# Mutational analysis of a nanobody designed against PAI 1

The starting design was a 112-residue nanobody (VHH) directed at protease synthase and sporulation negative regulatory protein PAI 1. All structures and binding outcomes were predicted by computation, and none was measured. Residues are numbered sequentially along each chain, without an antibody numbering scheme.

Target sequence: MTEITLRAACVRDAREVAILHVAVWQQTYRDLAPENAFVTLDESYRFEKWNEKLSVPEADQLVLVAEKENRLVGIAAAGAPSEKAFGGRGEIKFLYIDPDFKRQGIGRHLLRNLATHLRDRQYPGVALSVVEGNRAATAFYEALGAEIIGRYVDPGPIWRSQNIVMAWDDFGVLIQ

Starting nanobody: EVQLVESGGGLVQAGGSLRLSCVASGITSSFRDAAWYRQPPGNERDWVATIFKGYIDYADSVKGRFTVSRDNAKNTLYLQMNSLEPEDTATYYCWDEAFRIWGQGTLVTVSS

In silico complex, binder last:
């Protein structure tokens, strides 16, 4: 039985993470995002952004990768909140799972580790944003006990999406 | 730590000019993808201008009067505001896409 392992991301992961990010993003937002976003937010763009993010950590940043057989199958990140709509809660910035590896508990495993990190940094709770209309993600987080607490418009620049803010104020729900 | 600090706001007469600065720290490559927003008193945050990979775009209400520029050597994004009108009164915020962070804001008040 091949195990899934979690580890901190490093700068050398940027290319492989960008490939995963594009693949998951395009599948998730095919019917939601404007056409120009798919052309503009490509692998080269994502590589540049991941390279920057992994080189210069933000406040309280943790970036985790999930691996199976030396293949990246998931990426997740947490850190300080980027929007007032999060109400000072620690933010889950990304949670992307390779479609071929969904329904194997990888997403929940990553969330548990990120939530533990945010609790240890003494945030009052956990929050994240979901693009309005992403019903699969909304259902996933609701099944884990998240509640909708607000909305905001993403600052872009390419896609100023309508976002729903989902949150947990009891870390125990995520960490167990 | 990555931080953005806006400055250059203040009180100015209608028809006047101001230049806002947004200085980044903790970033070695800054403001390739960035924006200016403003929040008028009692209102929602409005988009003002964007810079993205050499593409610069402006809200219709400021086009021709405002200019975005950057100085990568100084990790600084600028907003030059000319022909200011009372309707430009707002707190101005810069935003960096790479780190998805906002500055604290700088208040601009335009009197008639």
């Amino acid at each position: 039985m091949t195990e899934i392992t979690l580890r901190a991301a490093c700068v050398r992961d940027a290319r492989e993470v960008a490939i995963l990010h594009v693949a998951v993003w395009q599948q998730t937002y095919r019917d939601l995002a404007p056409e120009n976003a798919f052309v503009t937010l490509d692998e080269s763009y994502r590589f540049e952004k991941w390279n920057e993010k992994l080189s210069v950590p933000e406040a309280d940043q943790l970036v985790l990768v999930a691996e199976k057989e030396n293949r990246l199958v998931g990426i997740a990140a947490a850190g300080a909140p980027s929007e007032k709509a999060f109400g000072g809660r620690g933010e889950i910035k990304f949670l992307y799972i390779d479609p071929d590896f969904k329904r194997q508990g990888i997403g929940r495993h990553l969330l548990r580790n990120l939530a533990t990190h945010l609790r240890d940094r003494q945030y009052p709770g956990v929050a994240l944003s979901v693009v309005e209309g992403n019903r699969a993600a909304t259902a996933f987080y609701e099944a884990l006990g998240a509640e909708i607490i607000g909305r905001y418009v993403d600052p872009g620049p390419i896609w100023r999406s309508q976002n729903i803010v989902m949150a947990w104020d009891d870390f125990g729900v995520l960490i167990q | 730590e990555v931080q953005l600090v806006e400055s250059g706001g203040g009180l100015v007469q209608a028809g006047g000019s101001l230049r806002l600065s947004c200085v980044a720290s903790g970033i070695t490559s800054s403001f390739r993808d960035a924006a200016w927003y403003r929040q008028p008193p009692g209102n929602e945050r409005d988009w003002v201008a964007t810079i993205f990979k050499g593409y610069i775009d402006y809200a219709d209400s400021v086009k021709g009067r405002f200019t975005v520029s950057r100085d990568n050597a100084k990790n600084t994004l600028y907003l030059q505001m000319n022909s200011l009108e009372p309707e430009d009164t707002a707190t101005y915020y810069c935003w960096d896409e790479a780190f998805r962070i906002w500055g604290q804001g700088t208040l601009v008040t335009v009197s008639s």

The nanobody lay across a helical face of the target and a loop spanning Asp154 to Arg160. Binder Tyr37, Trp47, Thr50, Trp95 and Trp102 packed against that loop, while binder Phe52 and Glu97 linked it to target Tyr45 on the helix. Binder Phe99 rested on target Val56 and Glu58. Salt bridges joined binder Arg32 to target Glu52, binder Asp33 and Glu97 to target Lys49, binder Arg45 to target Glu83, and binder Arg100 to target Asp154.

Each mutant was built on and compared with the current lead, initially the starting design.

## 1. Asp33Leu and Arg100Thr

Together, Asp33Leu in CDR1 and Arg100Thr in CDR3 left predicted binding about the same. Their salt bridges to target Lys49 and Asp154 disappeared. Binder Leu33 packed against target Tyr45, Pro157 and Ile158 in a shifted pose, while Thr100 found no stable partner. New packing may have offset the lost charge pairs, but the mutations were not tested separately, and neither was kept.

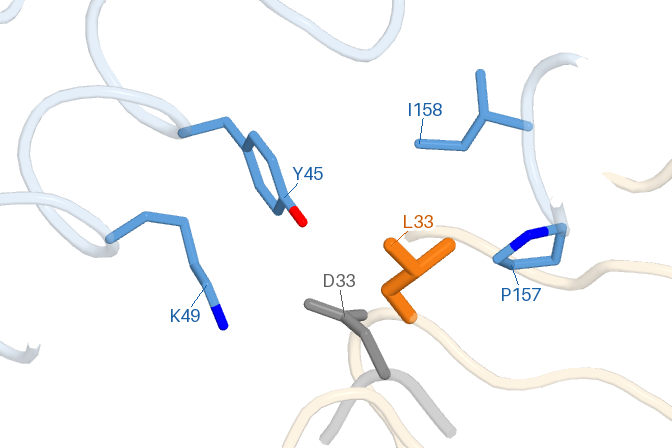
Asp33Leu near target Tyr45, Lys49, Pro157 and Ile158, with the old side chain gray, the new one orange and target residues blue. Here and below, any dashes link polar atoms that lie close in one sampled model; the description keeps to bonds found in a majority of the models.

## 2. Ala98Tyr

Modelling suggested that Ala98Tyr in CDR3 greatly hindered recognition of the target. The alanine had only grazed target Lys49, Glu52 and Glu58. The mutant could not be placed reliably, so crowding by the larger ring remained a conjecture. Alanine was retained.

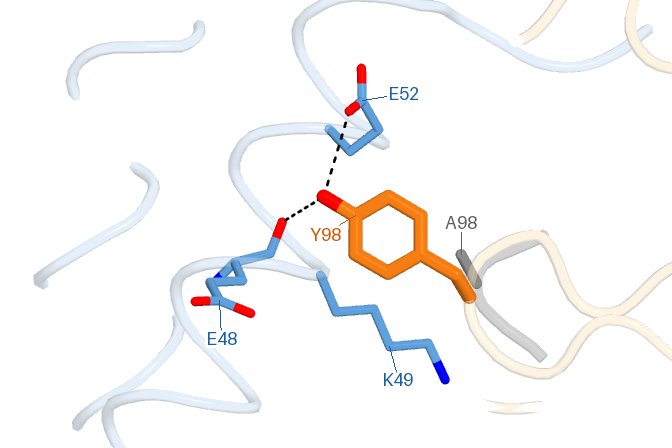
Ala98Tyr beside target Glu48, Lys49 and Glu52.

## 3. Phe99Leu

When Phe99Leu in CDR3 was set against the current lead, the predicted advantage went to the lead. The phenylalanine had rested on target Val56 and Glu58. Leucine may cover that surface less well than a flat ring, although no dependable pose was available to check this. It was not adopted.

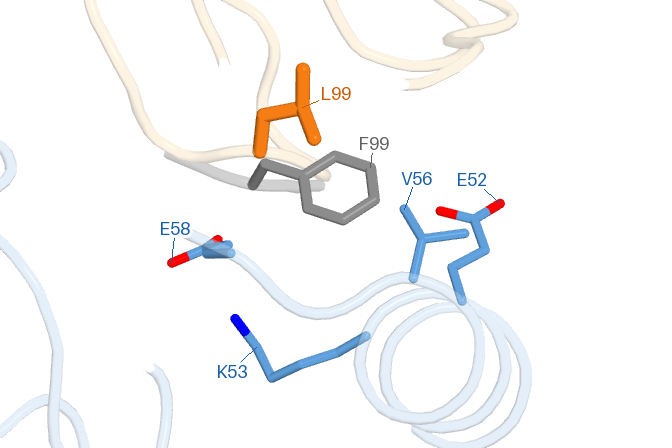
Phe99Leu, overlaid on the earlier design's pose, near target Glu52, Lys53, Val56 and Glu58.

## 4. Thr50Trp

For predicted binding, Thr50Trp in CDR2 was highly detrimental and was dropped. The compact threonine had sat directly against target Pro157. An indole plausibly needed more room than this spot offered, but the mutant's placement was too uncertain to show it.

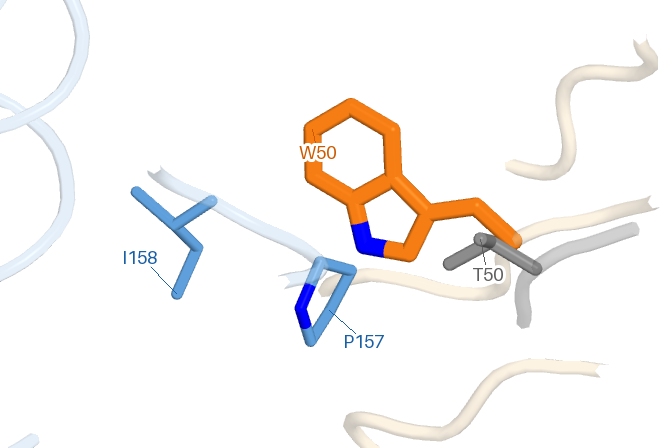
Thr50Trp next to target Pro157 and Ile158.

## 5. Arg32Tyr

After Arg32Tyr in CDR1, the binder was expected to hold the target about as tightly as the current lead, which stayed in place. The arginine had paired with target Glu52 while lying near the like-charged Lys49, whereas tyrosine made no lasting contact. Losing an attraction and a repulsion together may have evened out. Elsewhere, binder Lys53 gained a hydrogen bond to the target Thr40 backbone, and binder Glu97 lost its salt bridge.

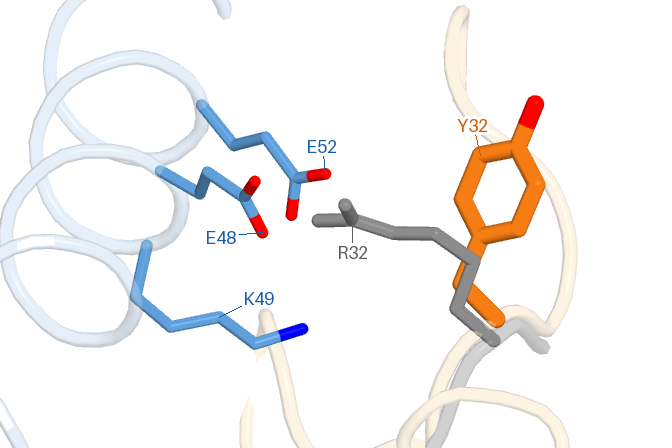
Arg32Tyr near target Glu48, Lys49 and Glu52.

## 6. Glu97Asp

Glu97Asp in CDR3 made the nanobody a far better predicted binder, and this mutant became the current lead. Like glutamate, aspartate hydrogen-bonded to target Tyr45, formed a salt bridge with Lys49 and packed on Pro157. Binder Arg100 also gained a hydrogen bond to the target Gly156 backbone. The shorter, less flexible acid may have seated CDR3 more snugly, though the contacts hardly explained so large a gain.

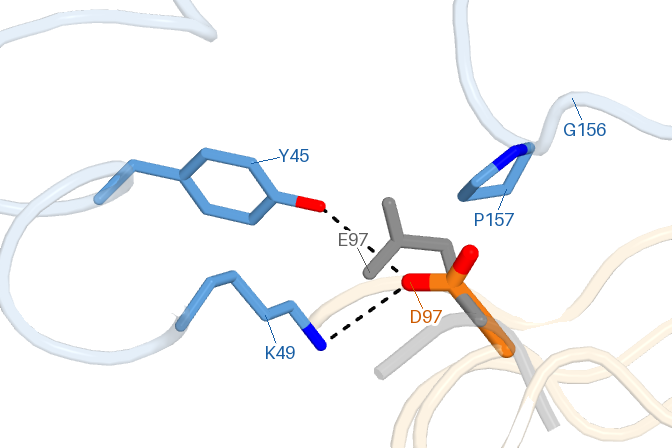
Glu97Asp among target Tyr45, Lys49, Gly156 and Pro157.

## 7. Phe99His

The model indicated that Phe99His strongly impaired recognition, and it was not taken forward here. In the current lead, the phenylalanine only brushed target Glu58. Histidine made similarly marginal contact with target Glu52 and Glu58, without hydrogen bonding to either. These small differences did not account for the decline.

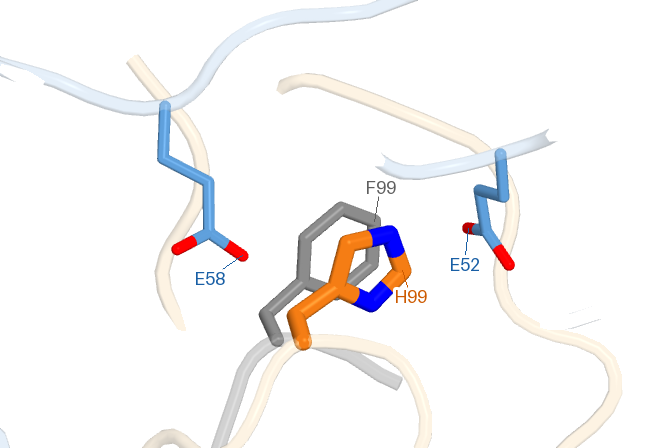
Phe99His near target Glu52 and Glu58.

## 8. Phe52Leu

Between Phe52Leu in CDR2 and the current lead, the prediction favored the lead, and phenylalanine stayed. Its ring had spanned target Thr40, Tyr45, Pro157 and Ile158, while leucine reached only the last two. Binder Asp97 lost its hydrogen bond to target Tyr45, although binder Asp33 gained one. The smaller side chain apparently could not bridge helix and loop.

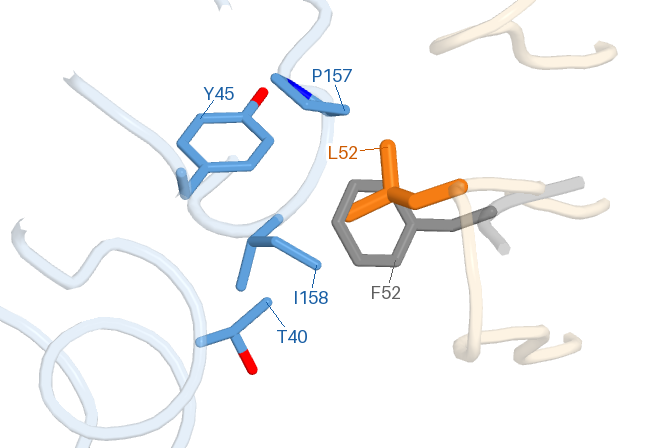
Phe52Leu among target Thr40, Tyr45, Pro157 and Ile158.

## 9. Lys53Arg

In terms of modelled binding, Lys53Arg in CDR2 was beneficial, and it was carried into the current lead. The lysine had scarcely reached target Tyr45. Arginine packed against that ring, formed salt bridges with target Asp42 and Glu48, and hydrogen-bonded to Ser44. Its broad guanidinium group can engage several oxygen atoms at once, which probably suited this acidic patch.

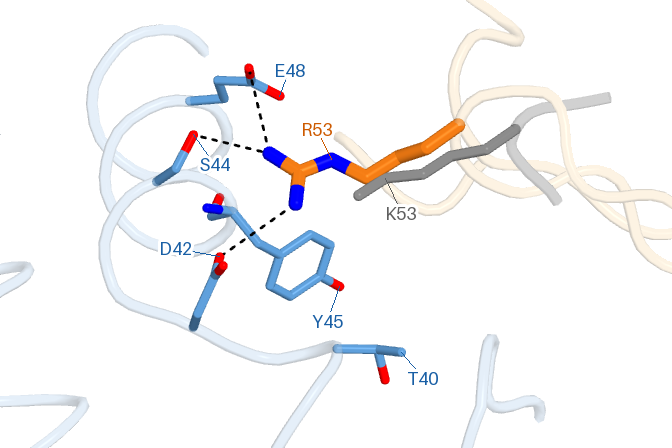
Lys53Arg beside target Thr40, Asp42, Ser44, Tyr45 and Glu48.

## 10. Phe52Trp

With Phe52Trp, the binder was predicted to grip the target much more loosely than the current lead, so the mutation was discarded. Tryptophan kept phenylalanine's contacts with target Thr40, Tyr45, Pro157 and Ile158 but lost the one with Leu41. The adjacent binder Arg53 also let go of target Asp42 and Ser44. The bulkier ring seemed to fit at its neighbor's expense.

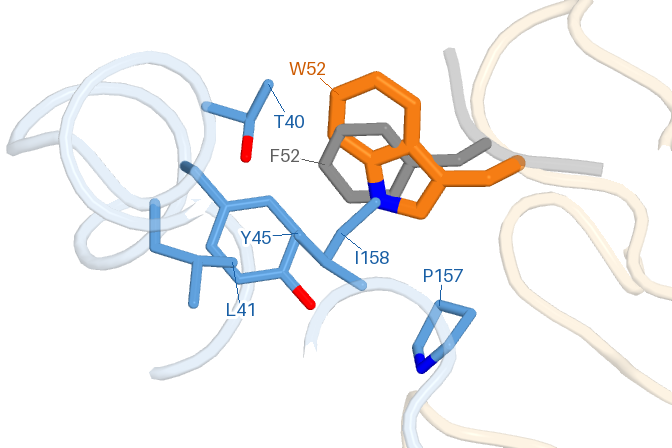
Phe52Trp among target Thr40, Leu41, Tyr45, Pro157 and Ile158.

## 11. Tyr55Val and Phe99His

Tyr55Val in CDR2, combined with Phe99His, gave a better predicted binder, and both entered the current lead. Neither side chain at binder position 55 contacted the target consistently. His99 preserved phenylalanine's packing on target Val56 and Glu58, added packing on Glu52, and hydrogen-bonded to both glutamates. Binder Thr28 also gained a hydrogen bond to target Glu52 and contact with Val56.

A polar ring is a reasonable match for this acidic surface. However, histidine had fared poorly in mutant 7, which lacked both Arg53 and Val55, so its effect appeared to depend on context and neither mutation could be credited alone.

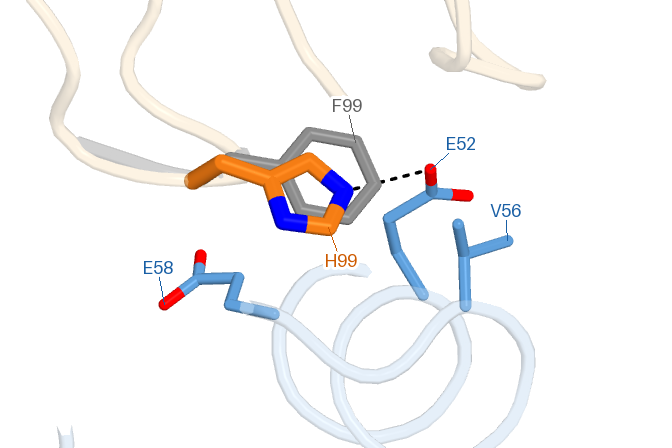
Phe99His beside target Glu52, Val56 and Glu58.

## 12. Arg32Ser

According to the model, Arg32Ser severely weakened recognition, and arginine was kept. By this stage, binder Arg32 paired with target Glu48, whereas serine had no stable partner. Binder Thr28 lost its hold on target Glu52 and Val56, though binder Asp33 gained a salt bridge to target Lys49. Since tyrosine had been tolerated earlier, either the arginine mattered more in its new pairing or the position needed a large side chain.

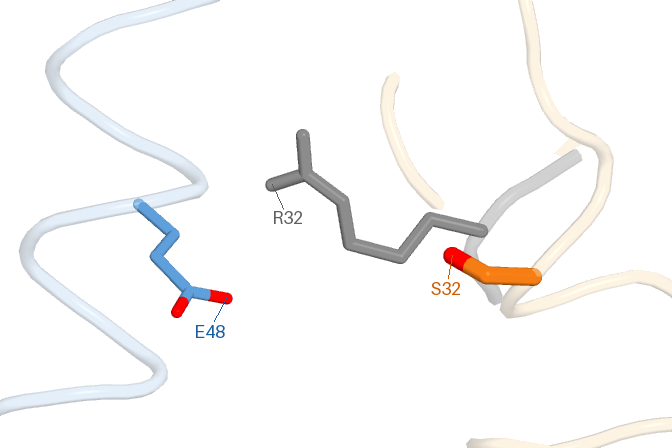
Arg32Ser near target Glu48.

## 13. Ala98Tyr

Comparing Ala98Tyr with the updated lead gave the lead a wide predicted advantage, and alanine again remained. Where alanine made only glancing contacts, tyrosine packed on target Glu48, Lys49 and Glu52 and hydrogen-bonded to the Glu48 backbone. Meanwhile, binder Trp95 lost contact with target Gly156 and Pro157, and binder Thr28 with target Val56. Added bulk against the helix may have levered CDR3 away from the target loop.

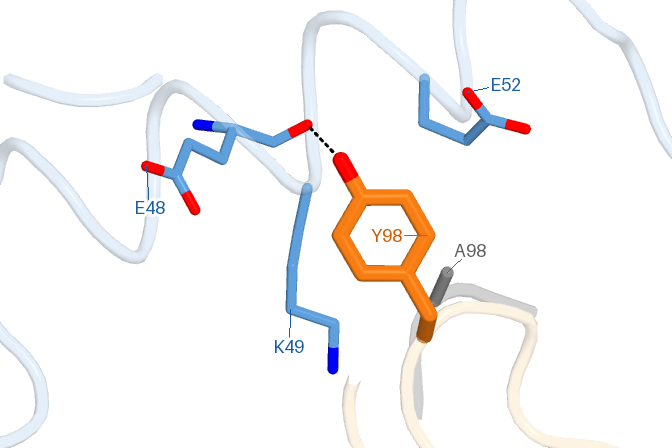
Ala98Tyr against target Glu48, Lys49 and Glu52.

## 14. Phe52Glu

As far as computed binding went, Phe52Glu was unfavorable and was set aside. The glutamate kept contact with target Pro157 and Ile158 but gave up Thr40, Leu41 and Tyr45, and binder Arg53 lost its salt bridge to target Asp42. A carboxylate is poorly suited to this largely nonpolar site, although the similar pattern with leucine pointed to the missing ring as the likelier cause.

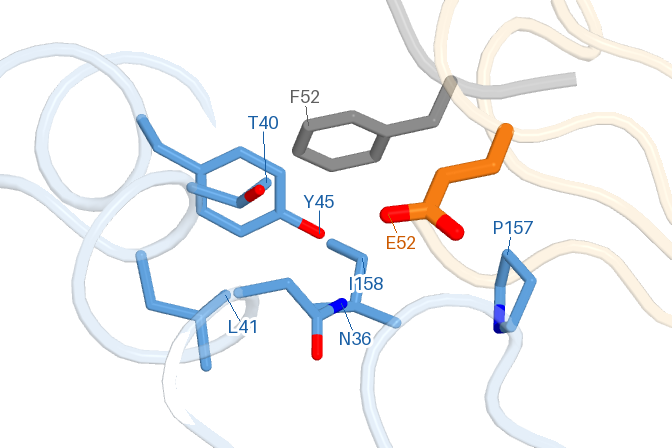
Phe52Glu near target Asn36, Thr40, Leu41, Tyr45, Pro157 and Ile158.

## 15. Gly26Asp and Ala98Val

After Gly26Asp in CDR1 and Ala98Val, the modelled hold on the target was far looser than that of the current lead, and neither was kept. Binder Gly26 had made no steady contact, and aspartate merely skimmed target Val56. Binder Val98 pressed on target Lys49 and Glu52, while binder Trp95 again lost target Gly156 and Pro157. The resemblance to Ala98Tyr suggested crowding at position 98, but a contribution from Asp26 could not be excluded.

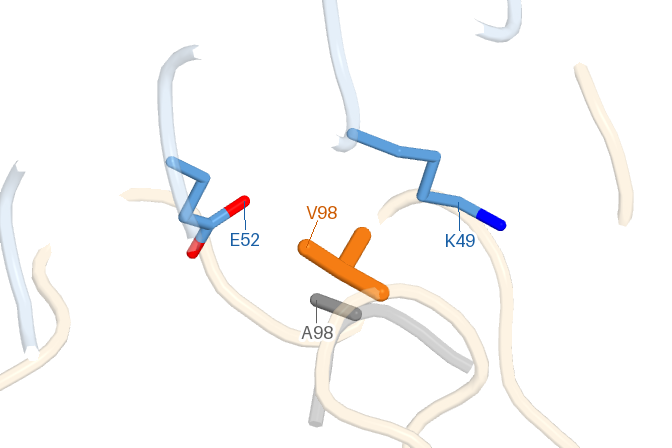
Ala98Val against target Lys49 and Glu52.

## 16. Phe52Leu

Retested on the current lead, Phe52Leu made the nanobody a poorer predicted binder and was not retained. Leucine again touched only target Pro157 and Ile158, leaving Thr40, Leu41 and Tyr45. Binder Arg53 lost its pairing with target Asp42, and binder Thr28 released target Glu52 and Val56. Hydrophobic character alone seemed insufficient without the reach of the phenyl ring.

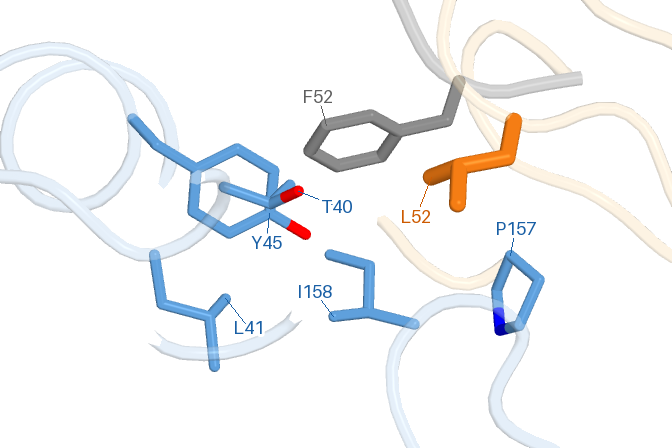
Phe52Leu among target Thr40, Leu41, Tyr45, Pro157 and Ile158.

## 17. Thr28Ser and Trp95Asn

Modelling suggested that Thr28Ser in CDR1 with Trp95Asn in CDR3 sharply reduced recognition, and the current lead stood. Binder Thr28 had engaged target Glu52 and Val56, and binder Trp95 had covered target Pro155, Gly156 and Pro157. No trustworthy pose emerged for the mutant. Losing the broad indole surface was a plausible cause, but it could not be separated from the loss of threonine's methyl group.

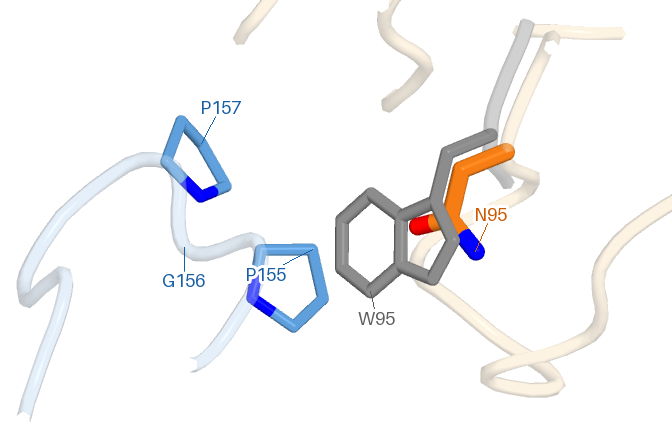
Trp95Asn near target Pro155, Gly156 and Pro157.

## 18. His99Asn

His99Asn, weighed against the current lead, was at a large predicted disadvantage and was not adopted. Histidine had hydrogen-bonded to target Glu52 and Glu58 and packed on both and on Val56, while asparagine only grazed Glu58. Binder Thr28 lost its target contacts as well. The amide can donate hydrogen bonds but probably lacked the ring's reach and packing surface.

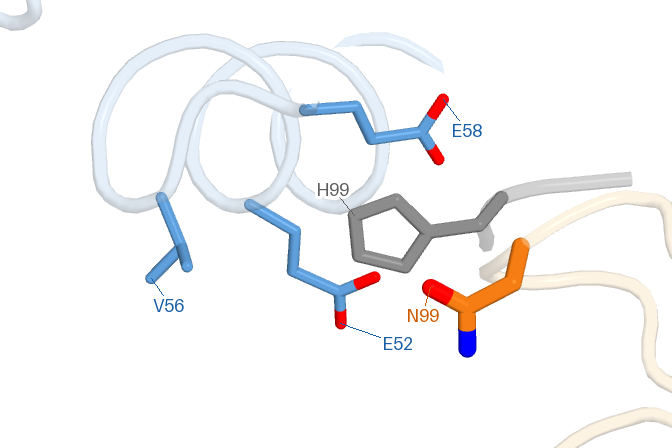
His99Asn near target Glu52, Val56 and Glu58.

## Final design and requirements of the target

The best design overall was mutant 11, which carried Lys53Arg, Tyr55Val, Glu97Asp and Phe99His. Its interface was modelled with confidence, and it was predicted to bind far better than the starting design.

Final nanobody: EVQLVESGGGLVQAGGSLRLSCVASGITSSFRDAAWYRQPPGNERDWVATIFRGVIDYADSVKGRFTVSRDNAKNTLYLQMNSLEPEDTATYYCWDDAHRIWGQGTLVTVSS

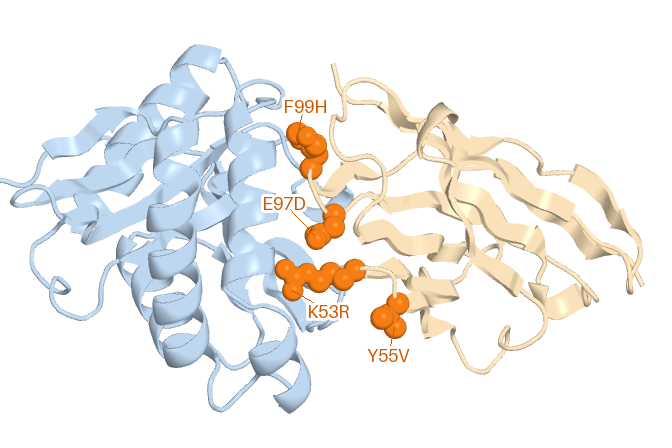
The final complex, with the target pale blue, the binder pale orange and the side chains that differ from the start as orange spheres.

The predictions favored a binder that gripped the target's helix and proline-containing loop together. Phenylalanine at binder position 52 bridged the two, and smaller, larger and charged replacements all fared worse. Trp95 and a compact Thr50 lay against the loop. Framework residues Tyr37, Trp47, Arg45 and Trp102 completed the interface around that loop and target Glu83, although they were never varied.

On the charged helical face, the predictions favored the shorter acid, aspartate, at binder position 97 for target Tyr45 and Lys49. They favored arginine at 53 for target Asp42, Ser44 and Glu48, and retaining Arg32 once it paired with target Glu48. Position 99 appeared to need a ring against target Val56 and Glu58. Histidine was preferred there only alongside Arg53 and Val55, where it joined binder Thr28 in engaging target Glu52.

The models argued against tryptophan at binder positions 50 and 52, added bulk at 98, and trimming the side chains at 32, 52 or 99 in the final design. New local contacts were not predicted to pay off when they cost the packing of binder Trp95 on the target loop.